A protein surface made of β-strand and loop presents a mixed chemical problem: its exposed backbone and polar side chains need hydrogen-bond partners to replace water, while its nonpolar patches need a close-fitting cover. The site here was such a surface, on a bacterial spore coat protein U/FanG domain-containing protein, and the binder was a 65-residue miniprotein. All structures and binding effects described here were inferred by computation, not observed in experiments.

Target sequence: MDRRGKSCRRTGAVCLAALFAMAAWTPDAGAATATSPFTVTGTVTAMCTIATTGISFTYDPVVANASANALAIGGTVTIACTKGSAPSIGLDNGLHPGAASAGPRAMRLGATTNYLGYDIYWPGTTTSWTIAAPYVPSAPASKAARTFNMDGAAIAGQDVAVGSYTDTVTATVNF

Starting binder: QPKFEPFAHDKGRRYFKSDKGTLIIDEDGNGSLNLAPSLSKEERQEVIKEAREIIRKAKEEAKKQ

In silico complex, binder last:
């Protein structure tokens, strides 16, 4: 089939070229696989923590604070909130709102009817910090704690008795 | 530039004085400040900034106890 069958018209050559061409153009056969996607869901809830320091005043009605406010400096509110939440921070009016000759907040001398008027302001301002006028920081870029100045003033010109005055203010973060 | 200098320490309170004001830091680390009269707005901000730094350092010292 001899040698003349190789006339051979080059069936082998055509097949060889076809085999070579098929081998060059065919991708590798991999292992058979089957897949099934499924949905996974999750919910991240908003949460905030809040912590405060105290604030204090030293008040001299006769000399230093006859015509100038006494300042409280270095008080802070610290919050840590879920990234992208919308916190706002309110301070209540204290225990004795409107009780002093100035205000709007008042510290009390013991159980007496003697009051020293003061206020607390938004960070870096003289805007009264209240529940009705809360401080709204930027949206949290992360869950990291952020600390804000909580400064105040005891109002000049009050005629107040000597002694130790106190009040209690509650800070609330809404988120 | 005027700097607060310590001048008394009594019952856990620290007393600082400059020609621009008087700073008292109580036993809890809370600061009270009386500014000198007739400070400009810029002078007030500068004194408050100095006072805040002193208070920050005092609070850090208290945490190390």
């Amino acid at each position: 089939m001899d040698r003349r069958g190789k006339s051979c018209r080059r069936t082998g050559a055509v097949c060889l070229a076809a085999l070579f061409a098929m081998a060059a153009w065919t991708p590798d056969a991999g292992a058979a696989t089957a897949t099934s996607p499924f949905t996974v869901t999750g919910t991240v809830t908003a949460m905030c923590t809040i912590a405060t320091t105290g604030i204090s005043f030293t008040y001299d009605p006769v000399v230093a604070n006859a015509s100038a406010n006494a300042l409280a400096i270095g008080g802070t509110v610290t919050i840590a909130c879920t990234k992208g939440s919308a916190p706002s921070i309110g301070l209540d009016n204290g225990l004795h709102p409107g009780a002093a000759s100035a205000g709007p907040r008042a510290m009390r001398l013991g159980a007496t009817t003697n009051y020293l008027g003061y206020d607390i302001y938004w960070p870096g301002t003289t805007t009264s910090w209240t529940i009705a006028a809360p401080y709204v920081p930027s949206a949290p870029a992360s869950k990291a704690a952020r600390t804000f100045n909580m400064d105040g003033a005891a109002i000049a010109g009050q005629d107040v008795a000597v002694g130790s005055y106190t009040d209690t203010v509650t800070a609330t973060v809404n988120f | 530039q005027p700097k607060f200098e310590p001048f008394a320490h009594d019952k856990g309170r620290r007393y600082f004085k400059s020609d621009k004001g008087t700073l008292i830091i109580d036993e809890d680390g809370n600061g009270s400040l009386n500014l000198a009269p007739s400070l400009s707005k810029e002078e007030r901000q500068e004194v408050i900034k100095e006072a805040r730094e002193i208070i920050r350092k005092a609070k850090e010292e208290a945490k190390k106890q």

In the starting model, the binder's fourth strand paired with a target strand, G31 and L33 making backbone hydrogen bonds to the target's I73 and L71. The binder's I24, D26, N30, S32 and N34 met the target's loop residues from G54 to T58 and at N65. The binder's helix reached the target's I73, G74, N149 and D151. Each variant was built on the template, meaning the best design up to that point, and compared with it.

The first variant carried G31S. The binder's G31, on the fourth strand, had contacted the target's I73 backbone to backbone. In a word, the predicted binding was worse, and by a wide margin. No reliable bound arrangement emerged, so there were no new contacts to read. Glycine has no side chain and permits unusual backbone angles, and the strand pairing may have needed either property.

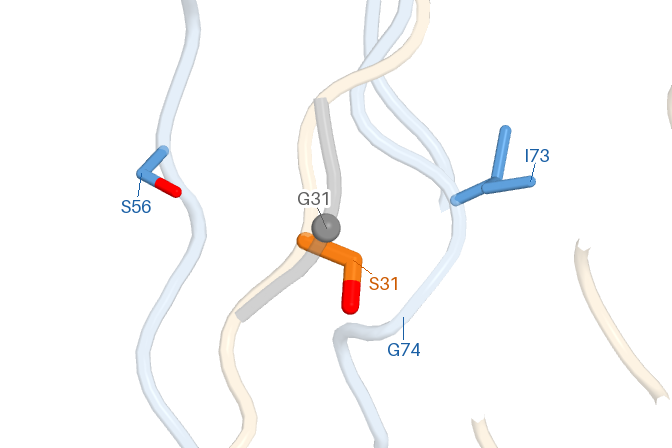
G31S beside the target's S56, I73 and G74, with the old side chain gray, the new one orange and target residues blue, as in the other close-ups. These views use one predicted model apiece and draw its polar contacts as dashes; some don't hold up in repeat predictions, and the text doesn't count them.

Next door, N30S shortened a binder residue that had rested against the target's G54 and I55. In silico, the edit left affinity about the same, and it was not kept. Serine still touched the target's I55 and hydrogen-bonded to S56, but no longer reached G54. The binder's I48 and R52 also lost their packing against the target's I73. The gain may have offset the losses.

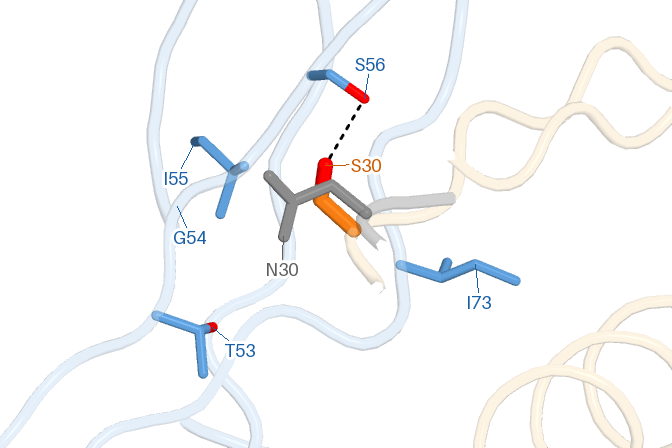
N30S with the target's T53, G54, I55, S56 and I73.

L33I altered the binder residue that both paired with the backbone of the target's L71 and lay against L71 and I73. Placed in the template, it shifted predicted binding unfavorably. Isoleucine kept those contacts, but the binder's I48 and R52 came away from the target's I73, and the binder's S32 moved its hydrogen bond to the backbone of the target's T58. Branching nearer the backbone may have fitted this nonpolar cluster less well. The same I73 losses had accompanied N30S without a penalty, however, so they were not a sufficient explanation.

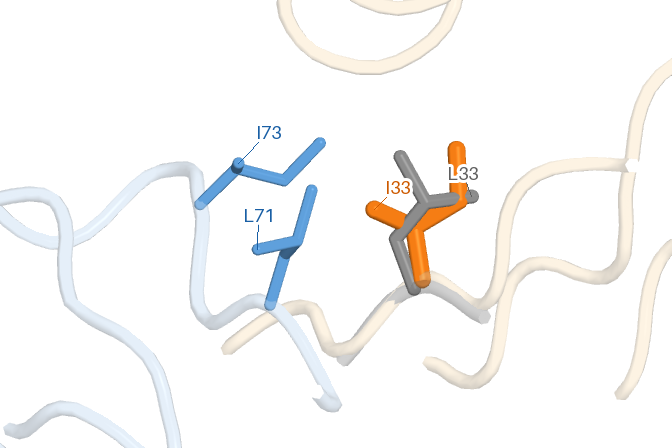
L33I against the target's L71 and I73.

N34Y replaced a fourth-strand amide that had hydrogen-bonded to the target's T58 backbone and to N65. Judged against the template, this variant's computed hold was far looser. The model could not place the binder with any certainty. A large ring probably could not reproduce the bonds of a compact amide, and may have crowded the target's loop.

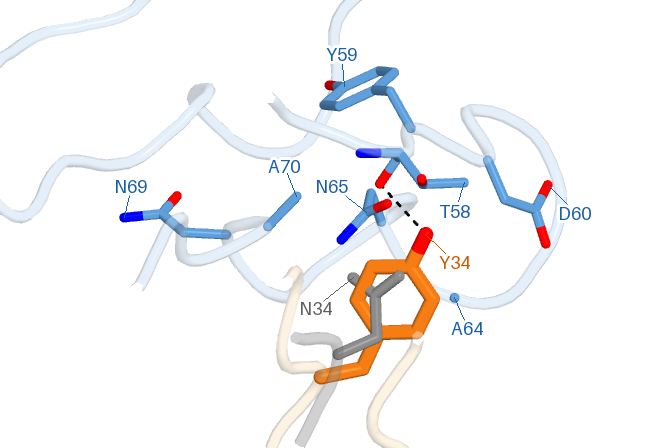
N34Y among the target's T58, Y59, D60, A64, N65, N69 and A70.

G31E returned to the binder glycine paired with the target's I73, this time adding a long, acidic side chain. Once it was introduced, the predicted interaction weakened drastically, leaving no trustworthy model of the complex. Since small, neutral serine had fared similarly, the likely problem was having a side chain here at all, more than its charge.

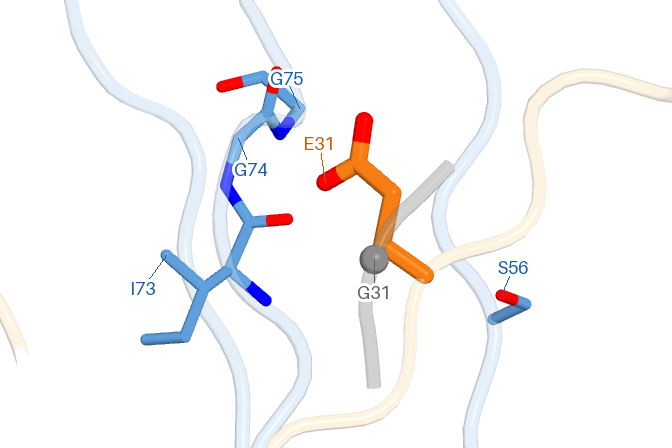
G31E, laid onto the template's pose, near the target's S56, I73, G74 and G75.

On the binder's helix, K59R exchanged one positive residue for another. The lysine had donated a hydrogen bond to the backbone of the target's G74. The computed verdict, in a word, was better, and this variant became the template. Arginine preserved the bond and also lay against the target's T53. Its broad, flat guanidinium group plausibly covered surface that the lysine had missed.

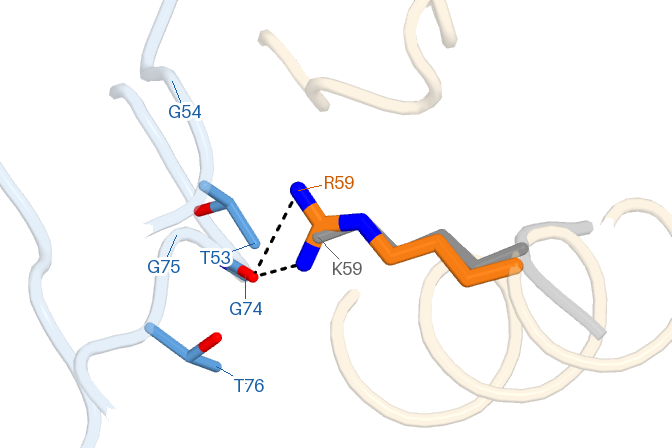
K59R with the target's T53, G54, G74, G75 and T76.

The next variant combined S32A and I55V. The binder's S32 had touched the target's F57 and T58 and hydrogen-bonded to T58, while the binder's I55, on the helix, had leaned on the target's I73 and G74. In silico, the pair raised affinity, and both edits were carried forward. Alanine stayed against F57 and T58 without the hydrogen bond, and valine retained only G74. The contacts did not explain the gain. Smaller side chains may have let the surfaces settle together, but neither edit was tested alone.

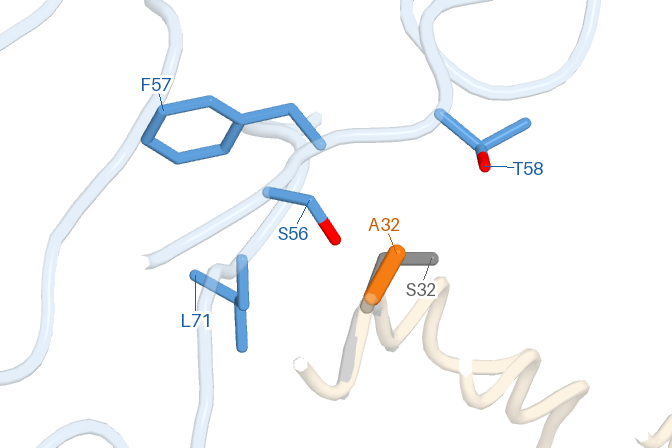
S32A beside the target's S56, F57, T58 and L71.

I24N and R52K came together. The binder's I24, on the third strand, had covered the target's T58. The binder's R52, on the helix, had lain along the target's I73 and N149 and formed a salt bridge with D151. Placed in the template, the pair shifted predicted binding very unfavorably, and the binder found no dependable position. Asparagine removed a nonpolar surface, while lysine kept the charge but lost arginine's reach and flat head. Either could have been responsible.

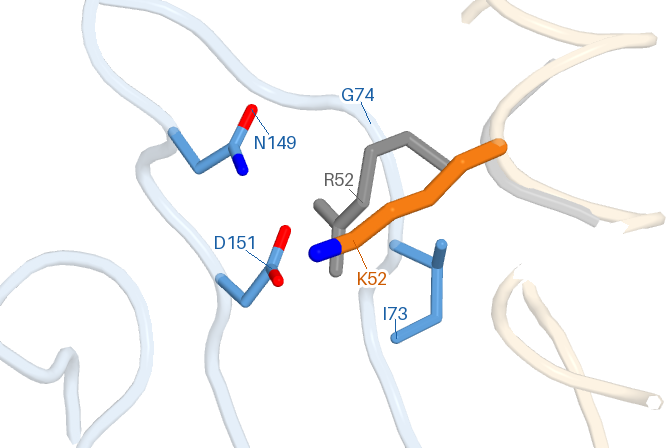
R52K, laid onto the template's pose, near the target's I73, G74, N149 and D151.

L33F with I48A enlarged a binder strand residue and trimmed a helix residue. Both had sat against the target's L71 and I73, with L33 also pairing with the L71 backbone. Compared with the template, the modelled hold was much looser, and no credible complex was obtained. The ring may have been too bulky, or alanine may have left a cavity. Together with L33I, this suggested that the cluster depended on shape as well as hydrophobicity, although the edits could not be separated.

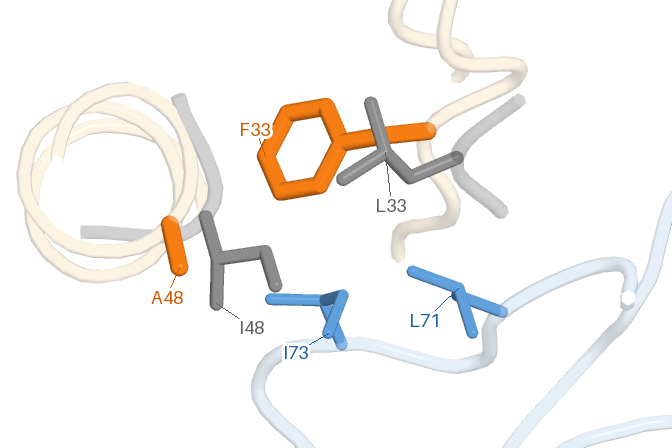
L33F and I48A, laid onto the template's pose, with the target's L71 and I73.

N34T put a short, branched alcohol in place of the binder amide that bonded to the target's T58 backbone and N65. With this edit introduced, the predicted interaction weakened. Threonine only grazed the target's T58 and A64 and made neither bond, though the binder's N30 gained one to the target's S56. With threonine apparently too short and tyrosine probably too large, asparagine seemed to have the length and polar groups to span this gap.

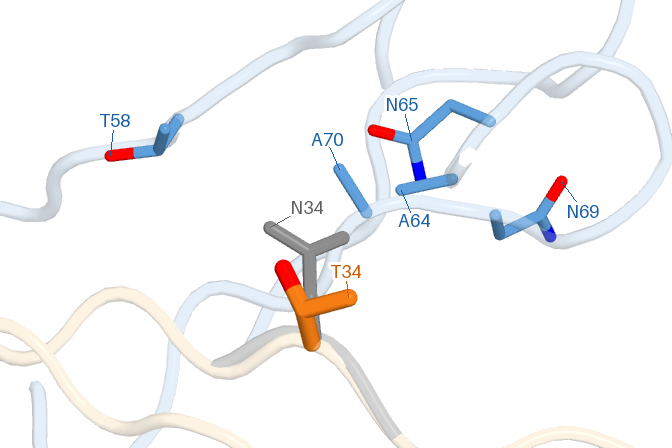
N34T with the target's T58, A64, N65, N69 and A70.

F4L changed a loop residue near the binder's N-terminus that had made no lasting contact with the target. Summed up in a word, the prediction was better, and F4L joined the template. Leucine also stayed clear of the target, so contacts offered no explanation. An effect on the binder's own packing was possible.

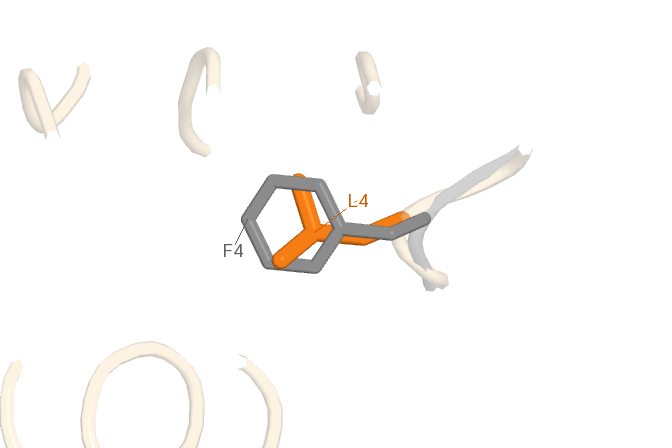
F4L, with no target residue close enough to be drawn.

P2K, in the same binder loop, replaced a proline that had no consistent partner on the target. In silico, affinity was essentially unaltered, and the edit was not adopted. Lysine found no partner either. Extra charge and flexibility probably mattered little at this end of the chain.

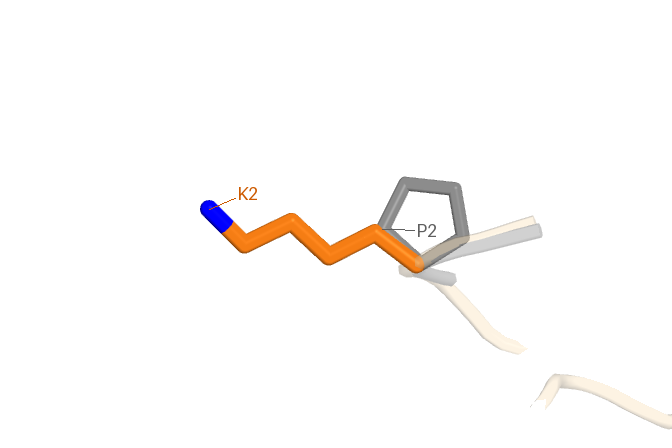
P2K, with no target residue near enough to be shown.

D26Y was paired with R52Q. The binder's D26, on the third strand, had hydrogen-bonded to the target's S56, and the binder's R52 had joined packing against the target's I73 and N149 to the salt bridge with D151. In the template, these edits shifted computed binding sharply for the worse, and the bound position became uncertain. Glutamine could not form a salt bridge, and tyrosine put a bulky ring where a small acceptor had been. Both variants lacking R52 had fared badly, which hinted at its importance, but each carried another edit.

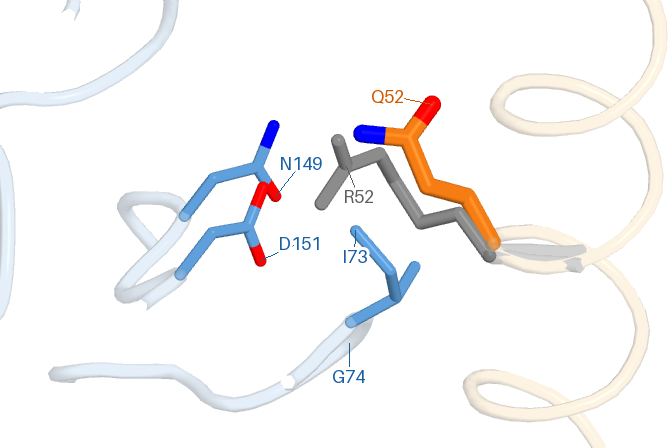
R52Q, laid onto the template's pose, near the target's I73, G74, N149 and D151.

A51F added a ring to the binder's helix where alanine had only brushed the target's I73. Judged against the template, the predicted hold was far looser. No convincing docked structure resulted. The light contact had probably marked a narrow space, in which phenylalanine would collide with the target or the binder's own strand.

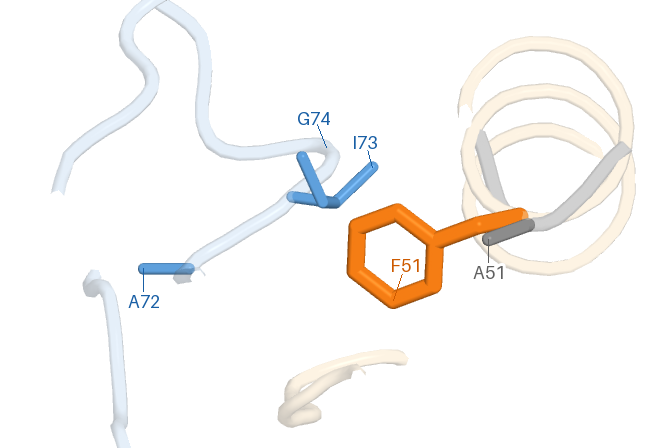
A51F, laid onto the template's pose, beside the target's A72, I73 and G74.

K11G removed the side chain from a binder loop residue that had not engaged the target in any sustained way. Once it was introduced, the modelled interaction persisted much as before, and the template kept its lysine. Glycine likewise stayed off the target, consistent with a tolerant position outside the interface.

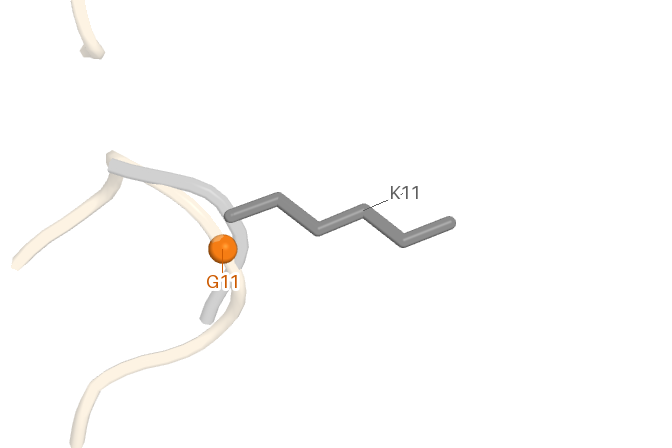
K11G, with no target residue within drawing range.

F16Y and I54L were conservative edits to the binder's second strand and helix, where neither old residue had a regular contact with the target. In a word, predicted binding was worse, and greatly so. The new residues did not engage the target either, yet the binder shifted on the site, and its D26 and N30 lost their hydrogen bonds to the target's S56. One or both edits may have disturbed the internal packing that positioned the binding face.

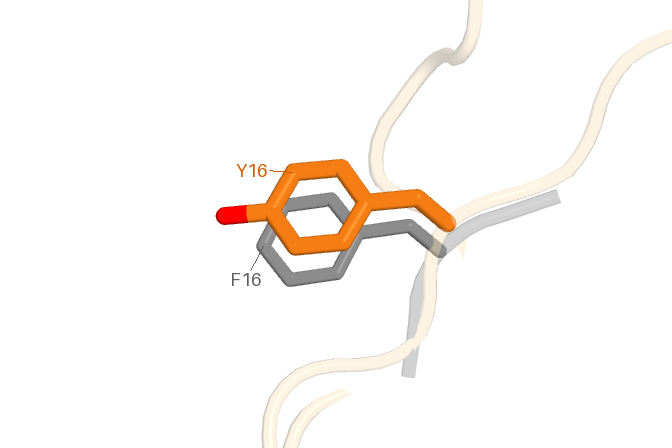
F16Y, with no target residue close enough to appear.

The best design overall was the start plus F4L, S32A, I55V and K59R. It was predicted to bind far better than the starting binder, with a confidently modelled interface.

Final binder: QPKLEPFAHDKGRRYFKSDKGTLIIDEDGNGALNLAPSLSKEERQEVIKEAREIVRKAREEAKKQ

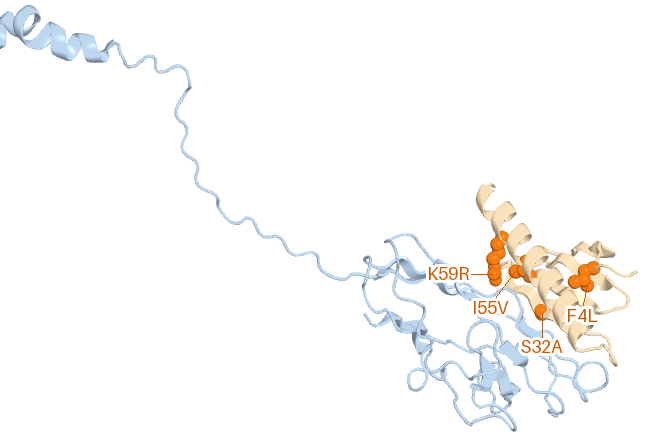
The whole final complex, with the target pale blue, the binder pale orange and the side chains that differ from the start as orange spheres.

The predictions favored a binder strand paired with the target's L71 and I73, with glycine at binder position 31 and leucine at 33. The binder's L35 and I48 completed the aliphatic cover of that patch, and position 51 did better as alanine than as phenylalanine. Along the target's loops, the favored design had asparagine at binder position 34 bridging T58 and N65, I24 against T58, and D26 and N30 bonding to S56, although serine served about equally at 30. On the helix, arginine was preferred at 59 to reach the target's T53 and G74. Arginine at 52, opposite the target's D151, and the small nonpolar pair A32 and V55 were supported only by combined edits. The changes to avoid, by these predictions, were side chains at 31, aromatic rings at 34 or 51, and β-branched replacements at 33 or 34. Away from the target, binder positions 2 and 11 tolerated their edits and leucine was favored at 4, but 16 and 54 were best left unchanged.